Student: The target is a polyketide cyclase / dehydrase and lipid transport protein from Dermatophilus congolensis: MPVTTFTETMRGQGFDLCHLRVRLDHPENHDQGFTGTIESGKATGPGFSGPVTGGDVTILAREDNTRVMRYRLDIADPNGPVELHGVKTLRATRRLLPNPLRVWKSTTTITLEATRNGTRISTGTARVHVSDLLPQLCSLHGAVPRFILGFLTRVIR

The starting design is a 72-residue minibinder: MSEAEELIEELEELIEELRSEDTDDPVRRELKISAVESIIEIIKASGGDLTPKTKVDIFFALFKPMSLYYSD

Predicted starting complex, target first:
């Protein structure tokens, strides 16, 4: 199975998810999306701060007429382990948005929820900012041509 | 065959697949085809090297098909 790796940084509303090391597998069934793990990074947000010790990711999985992105991060905070969940749902639309920057902001904003011991400690949103995008793209390694093809296929089918 | 040449071949196959689709929304089909064609042109213009600049150009070209979606 092809493998692609990259690092990703997302910020917003007091959340700073810095240098998340992402490892993706490319399932042949495009409805499954790209699936993988979060191997390392640092996460800070309202009520927590610490290294990312693990996690899971799914990118562009199909759920009915939507494509979904899901993150789950394990964070080692001094006051006890934190789990951070991120979700982005992309709905198919018959109306095409004319502004590419608005499309970028809409499709890169992820909703976050942090919990400790089953209790919600904070929520908010984050996104990839333009200043963090170039390092992310430069960090893309592995089966890059297959990743480009797979990404496009998942978006247009 | 280079990685870039293989990618272009697969992208051209994707265009053929899209053109053979029976759809009642030709505007959306043309948007999809145009997006794939844009990526092919970027790869060709780069001389077949997937340099950091070429990766950036491809990424921005992916905005066109992302217009098929929105998020609240």
């Amino acid at each position: 199975m092809p493998v692609t790796t990259f690092t990703e940084t997302m910020r917003g509303q007091g959340f700073d998810l810095c240098h998340l090391r992402v490892r993706l597998d490319h399932p042949e069934n495009h409805d499954q999306g790209f699936t993988g793990t979060i191997e390392s990074g640092k996460a800070t947000g309202p009520g927590f701060s610490g290294p990312v010790t693990g996690g899971d990711v799914t990118i562009l999985a199909r759920e009915d007429n939507t494509r979904v992105m899901r993150y789950r991060l394990d964070i080692a905070d001094p006051n006890g382990p934190v789990e951070l969940h991120g979700v982005k749902t992309l709905r198919a639309t018959r109306r095409l948005l004319p502004n590419p920057l608005r499309v970028w902001k809409s499709t890169t904003t992820i909703t976050l929820e942090a919990t400790r011991n089953g209790t919600r400690i904070s929520t908010g949103t984050a996104r990839v900012h333009v200043s963090d995008l170039l390092p992310q793209l430069c960090s893309l390694h592995g089966a890059v041509p297959r990743f480009i093809l797979g990404f496009l296929t998942r978006v247009i089918r | 065959m280079s990685e870039a040449e293989e990618l272009i071949e697969e992208l051209e196959e994707l265009i053929e697949e899209l053109r053979s689709e029976d759809t009642d929304d030709p505007v959306r089909r043309e948007l999809k085809i145009s997006a794939v064609e844009s990526i092919i042109e970027i790869i060709k213009a780069s001389g077949g090297d997937l340099t950091p600049k070429t990766k950036v150009d491809i990424f921005f070209a992916l905005f066109k098909p992302m217009s098929l979606y929105y998020s609240d």

How does it sit?

Tutor: Its three helices gather around a largely hydrophobic target stretch, Pro145 to Ile156, while its tail runs beside target Arg91. Every structure and binding change here is computed by a model, not measured.

Student: Binder Leu14 touches target Leu152 and Ile156, Glu17 pairs with target Arg157, Arg28 bonds to target Thr93's backbone, and Ile58 meets target Ile148. Is Leu14Ala + Glu17Thr + Arg28Gln + Ile58Thr tolerated?

Tutor: No, predicted affinity falls sharply, and no reliable pose emerges. Losing hydrophobic bulk and a salt bridge may both matter.

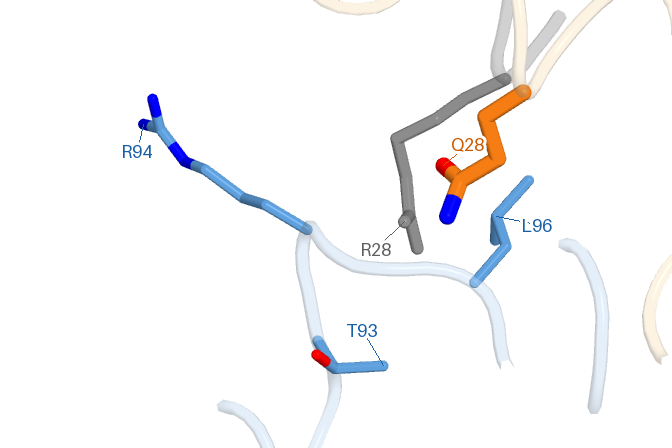
Arg28Gln overlaid on the earlier pose near target Thr93 and Leu96, with the old side chain gray, the new orange and target residues blue. Dashes in these pictures mark polar contacts in a single prediction; the description keeps to bonds found in a majority of the models.

Student: Binder Glu10 touches target Leu149, and Met66 target Thr107, Phe151 and Val155. Binder Lys55 hydrogen-bonds to target Leu140's backbone, and Ser71 to target Lys88, Thr89 and Ser106. Is Glu10Ala + Lys55Ile + Met66Tyr + Ser71Asp predicted stronger or weaker?

Tutor: Far weaker. The mutant cannot be placed confidently, so contacts cannot identify a culprit.

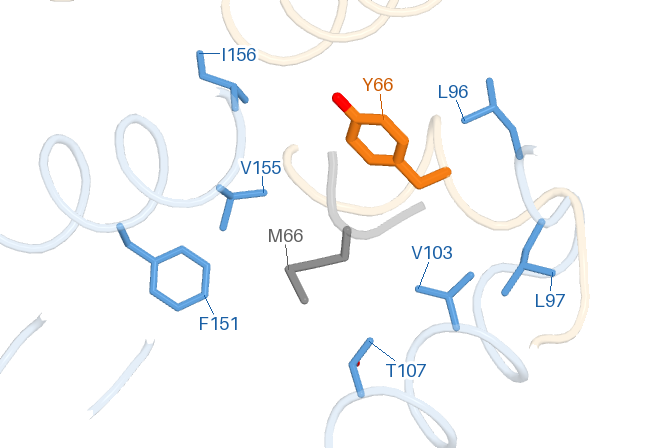
Met66Tyr overlaid on the earlier pose near target Thr107, Phe151 and Val155.

Student: Does binding survive Lys32His + Lys55Asp intact? These lysines bond to the target backbone at Ile156 and Leu140, respectively.

Tutor: No, predicted binding weakens greatly, leaving the pose uncertain. Perhaps the shorter replacements cannot make those bonds.

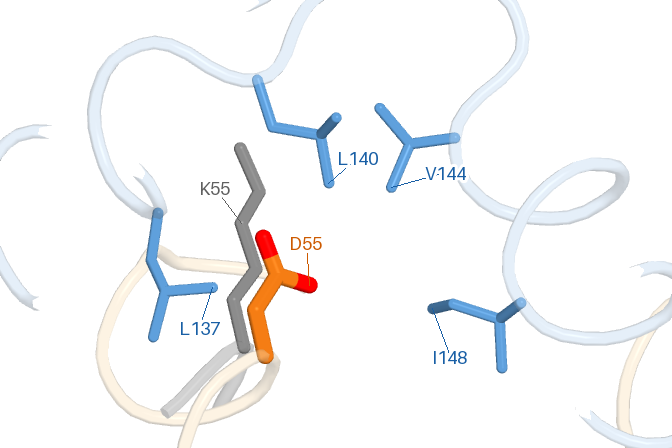
Lys55Asp overlaid on the earlier pose near target Leu137 and Leu140.

Student: Would Glu10Gly + Leu11Met + Val36Ile + Pro65Leu strengthen the grip? Binder Glu10 touches target Leu149, Leu11 grazes target Leu149 and Leu152, and Val36 and Pro65 meet target Leu152.

Tutor: Yes, the modelled grip strengthens, making this the running best. Binder Met11 packs against target Leu152, and Ile36 and Leu65 against target Ile156, although binder Arg28 and Lys32 lose their hydrogen bonds. Fuller packing or removing a helical proline may help; no mutation earns separate credit.

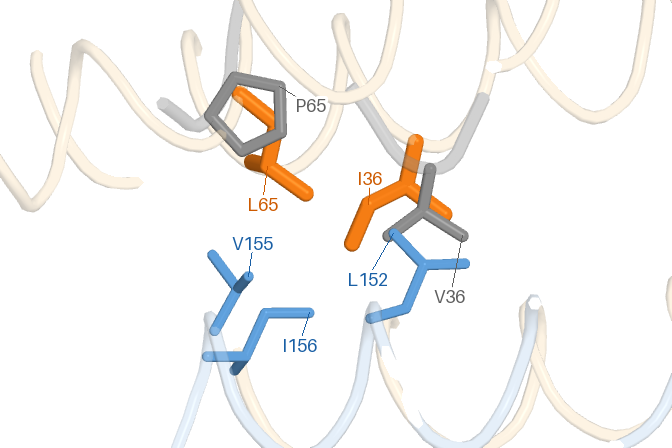
Pro65Leu and Val36Ile beside target Leu152, Val155 and Ile156.

Student: Binder Leu14, Phe59 and Leu62 cover the target helix around Ile148 and Leu152, while Tyr70 now lies among target Arg67, Leu90 and Val155. Would Leu14Tyr + Phe59Arg + Leu62Met + Tyr70Arg be an upgrade?

Tutor: No, a large predicted downgrade, without a dependable pose. The arginines probably suit these largely nonpolar sites poorly.

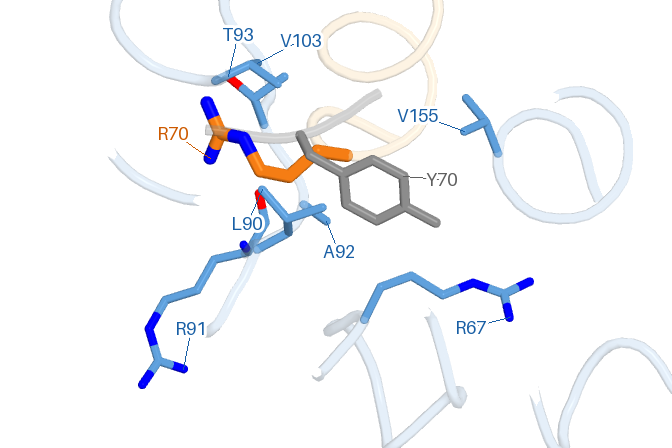
Tyr70Arg overlaid on the earlier pose near target Arg67, Leu90 and Val155.

Student: Is Lys55Arg + Ser71Arg worth it? The old residues bond to the target backbone at Leu140 and Arg91.

Tutor: Not for binding; little change is expected. Binder Arg55 bonds to target Leu137's backbone instead, and Arg71 keeps the main-chain bond, so both seem adequate substitutes.

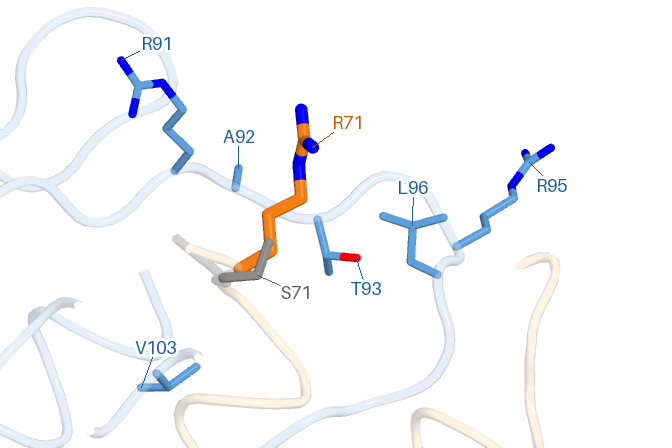
Ser71Arg beside target Arg91 and Thr93.

Student: Binder Gly10 only brushes target Leu149. Is Gly10Ala tolerated?

Tutor: Yes, with predicted affinity about unchanged. The methyl reaches that leucine but apparently adds little, and glycine stays.

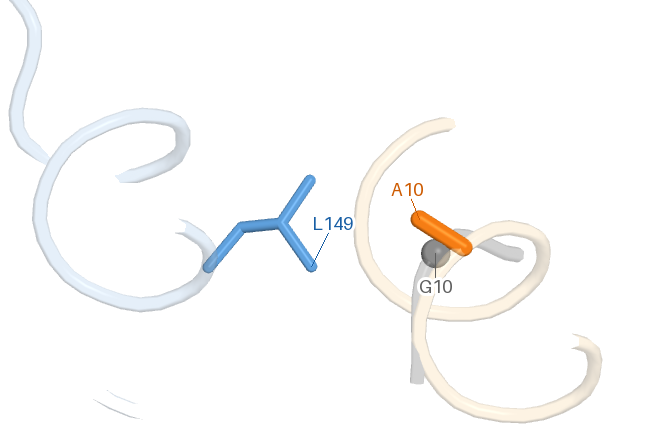
Gly10Ala beside target Leu149.

Student: Binder Glu17 pairs with target Arg157, and Lys55 bonds to target Leu140. Is Glu17Gln + Lys55Phe stronger or weaker than the running best?

Tutor: Weaker, by prediction. The salt bridge becomes a hydrogen bond, and phenylalanine trades lysine's bond for packing against target Val144 and Ile148. Either polar loss could be responsible.

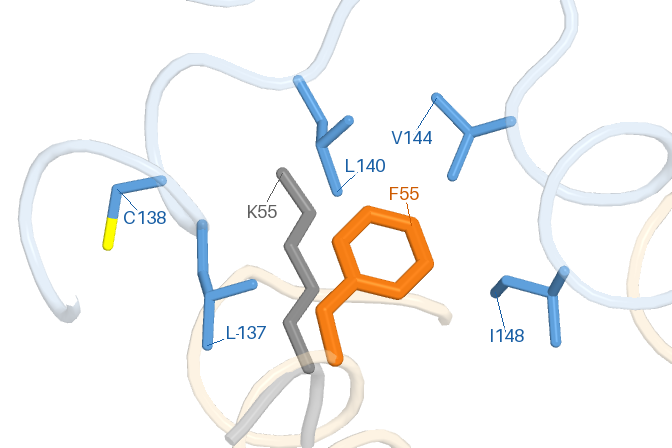
Lys55Phe beside target Leu140, Val144 and Ile148.

Student: Binder Met11 touches target Leu152, Leu18 grazes target Ile156, Lys55 bonds to target Leu140, and Phe63 meets target Val103 and Trp104. Does binding survive Met11Gln + Leu18Tyr + Lys55Asn + Phe63Tyr?

Tutor: No, predicted binding drops steeply, with no trustworthy pose. Adding polar groups to greasy contacts may be costly.

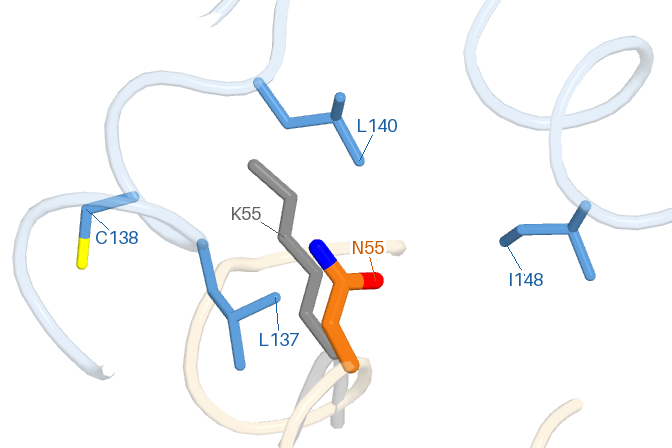
Lys55Asn overlaid on the earlier pose near target Leu137 and Leu140.

Student: Binder Val27 has no lasting contact, and Ser71 pairs backbones with target Arg91. Would Val27Phe + Ser71Asp tighten the grip?

Tutor: Yes, predicted binding strengthens, and both carry forward. Binder Asp71 keeps that pairing, hydrogen-bonds to target Thr93, touches target Arg102 and forms a salt bridge with target Arg95. Binder Phe27 makes no steady contact, so charge matching is the likelier explanation, though it is not isolated.

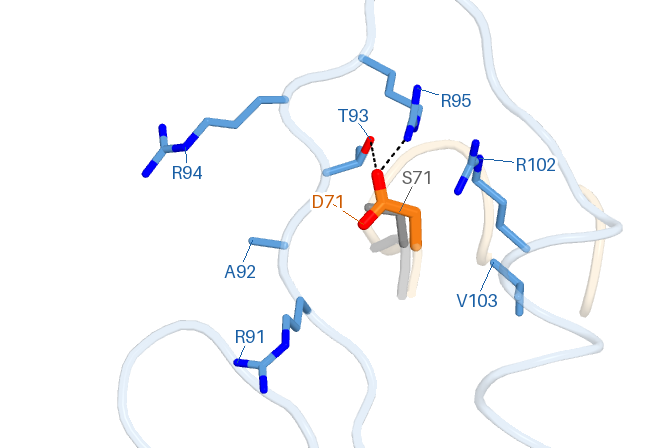
Ser71Asp beside target Arg91, Thr93, Arg95 and Arg102.

Student: Binder Leu14 touches target Leu152, Thr153 and Ile156. Suppose someone swaps in Leu14Ile. An upgrade?

Tutor: No, a predicted downgrade. Isoleucine keeps both hydrophobic partners but misses the threonine. Branching nearer the backbone may fit this helical site less well.

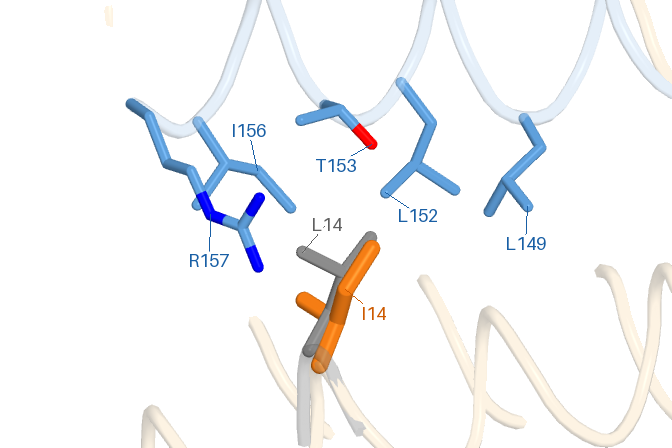
Leu14Ile beside target Leu152, Thr153 and Ile156.

Student: Binder Glu3 touches target Pro145, Leu62 target Phe151 and Leu152, and Tyr70 and Asp71 the target segment around Arg91. Is Glu3Tyr + Leu62Asn + Tyr70Ile + Asp71Phe worth it?

Tutor: Probably not; binding is predicted to plunge, and the pose is unresolved. Removing a hydrophobic contact, the tail's tyrosine and a salt bridge together plausibly costs too much.

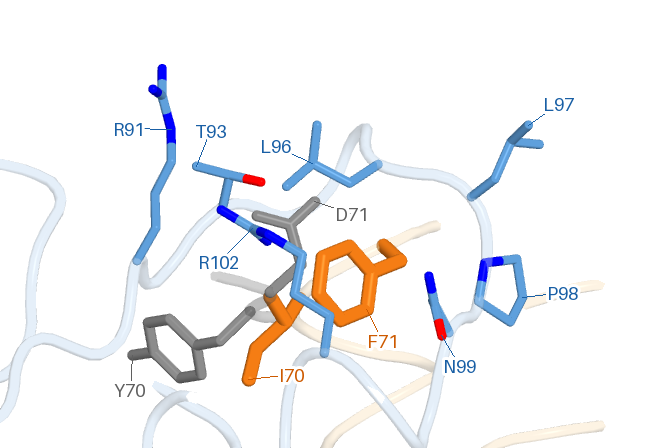
Tyr70Ile and Asp71Phe with target Arg91, Thr93 and Arg102.

Student: Is Tyr70Met alone tolerated? The tyrosine touches target Arg67, Leu90, Arg91, Ala92 and Val155.

Tutor: No, much of the predicted affinity is lost. Methionine misses target Ala92 and Val155, and contacts shift elsewhere. The broad ring seems necessary to bridge the target's strand and helix.

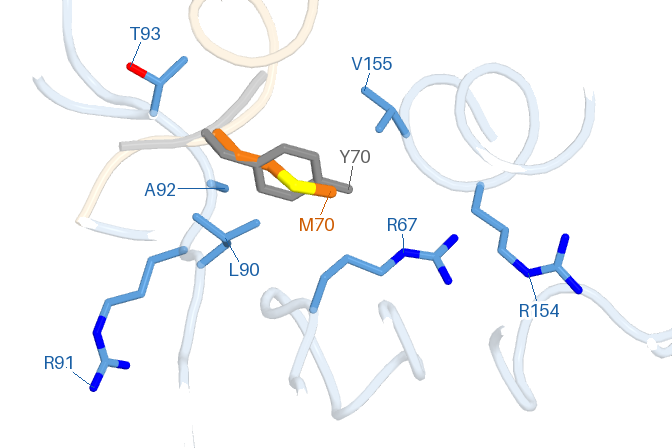
Tyr70Met among target Arg67, Leu90, Ala92 and Val155.

Student: Binder Lys64 hardly reaches target Pro100. Is the Lys64Gln mutant stronger or weaker?

Tutor: Neither; it is predicted about on par, so lysine stays. Glutamine also just skims that proline, suggesting a peripheral position.

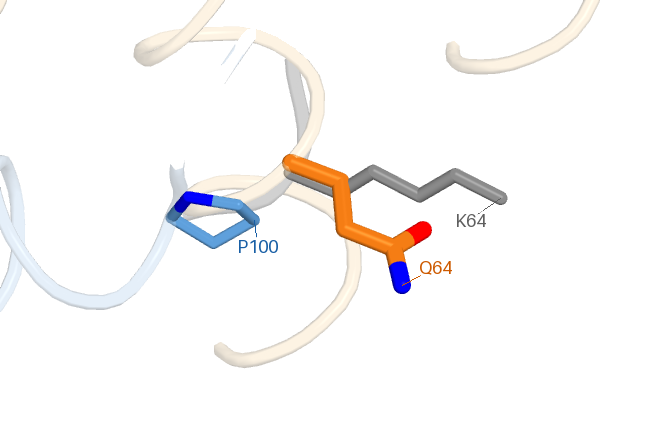
Lys64Gln beside target Pro100.

Student: Binder Asp49 has no stable contact, while Met66 touches target Leu90, Val103, Phe151 and Val155. Does binding survive Asp49Glu + Met66Ile intact?

Tutor: No, modelled binding weakens. Isoleucine misses target Leu90, and binder Asp72 loses its salt bridge to target Arg102. Methionine's reach probably matters, though Asp49Glu could contribute.

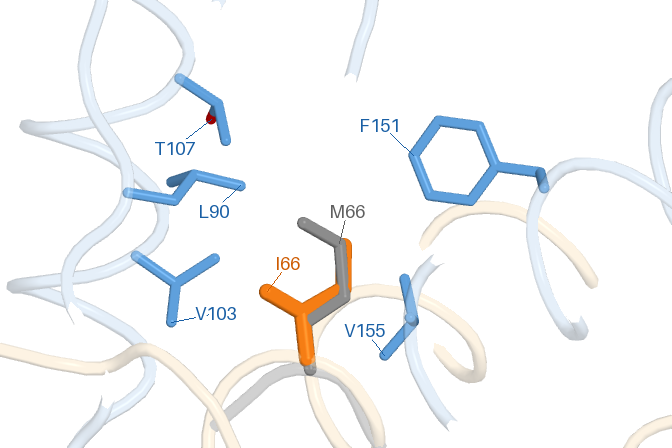
Met66Ile among target Leu90, Val103, Phe151 and Val155.

Student: Binder Glu3 rests on target Pro145. Would Glu3Gln strengthen the grip?

Tutor: No, predicted binding stays roughly level. Glutamine makes the same contact, so the charge seems dispensable.

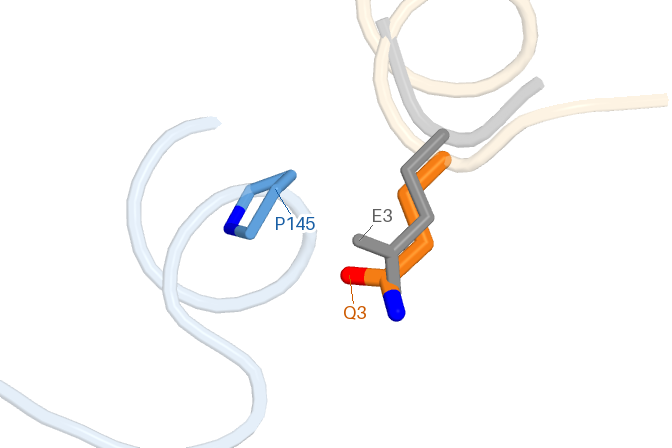
Glu3Gln beside target Pro145.

Student: Binder Leu50 lies against target Val144 and Pro145. Would Leu50Ile be an upgrade?

Tutor: More of a wash, by prediction, so leucine stays. Isoleucine only grazes both, suggesting close packing here matters little.

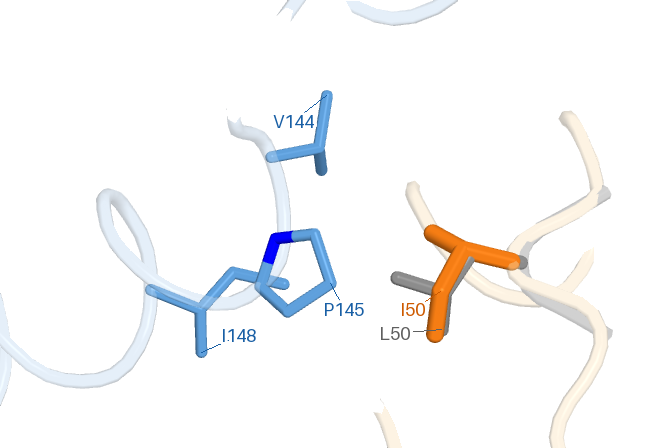
Leu50Ile beside target Val144 and Pro145.

Student: Binder Lys32 now has no consistent target contact. Is Lys32Pro worth it?

Tutor: Probably, yes. A gain is predicted, and it becomes the running best. Proline packs against target Ile156, binder Glu6 gains a salt bridge with target Arg146, and Met11 reaches target Leu149, while binder Leu14 and Arg28 lose some contacts. Proline usually disrupts helices, but here its compact ring may let the binder settle better.

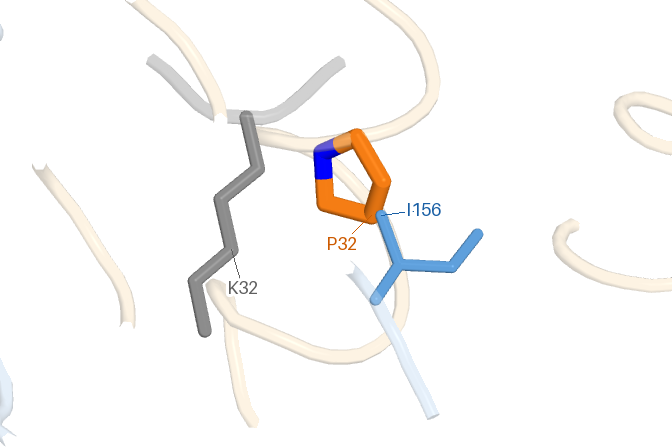
Lys32Pro beside target Ile156.

Student: Binder Met11 spans target Leu149 and Leu152, while Leu50 now just brushes target Val144 and Pro145. Is Met11Leu + Leu50Phe tolerated?

Tutor: No, predicted affinity falls. Binder positions 11 and 14 both lose target Leu152, and phenylalanine merely grazes target Pro145. Leucine's shorter reach may be responsible, but the mutations are not separated.

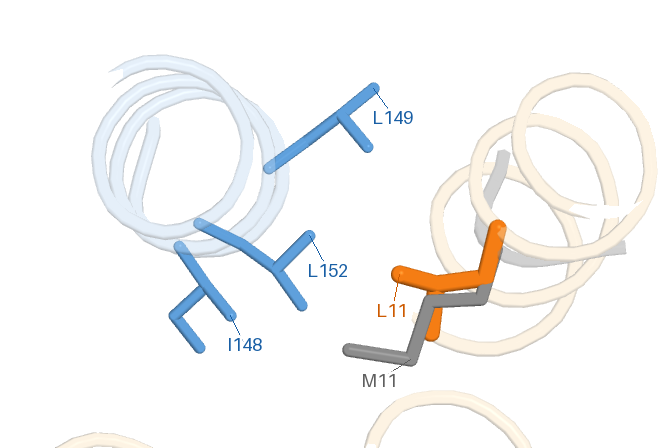
Met11Leu beside target Leu149 and Leu152.

Student: Which design is best overall?

Tutor: The one carrying Glu10Gly + Leu11Met + Val27Phe + Lys32Pro + Val36Ile + Pro65Leu + Ser71Asp: MSEAEELIEGMEELIEELRSEDTDDPFRRELPISAIESIIEIIKASGGDLTPKTKVDIFFALFKLMSLYYDD

It is predicted to bind far better than the start, with a confidently modelled interface where binder Phe27 now touches target Arg94, Arg95 and Leu96.

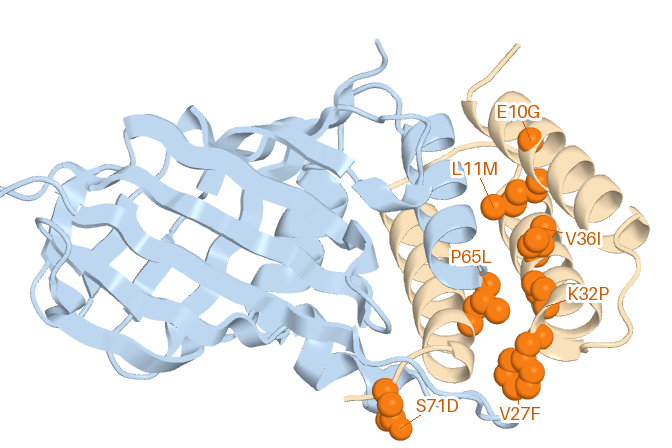
The final complex, with the target pale blue, the binder pale orange and side chains differing from the start as orange spheres.

Student: So what does this target want from a binder?

Tutor: The predictions favor close hydrophobic cover of target Ile148 to Ile156: methionine at binder position 11, leucine rather than isoleucine at 14, proline at 32, and nonpolar side chains at 36, 59, 62 and 65. Binder Tyr70's ring, and probably Met66's length, suit the gap between target Leu90 and Val155.

Around that core, they lean toward acids at binder positions 17 and 71, facing target arginines, and a long positive hydrogen-bond donor at 55, though that evidence comes from combined mutations. Binder positions 3, 10, 50 and 64 accept conservative changes. The predictions argue against shrinking the core side chains, making them polar, or removing the ring at 70.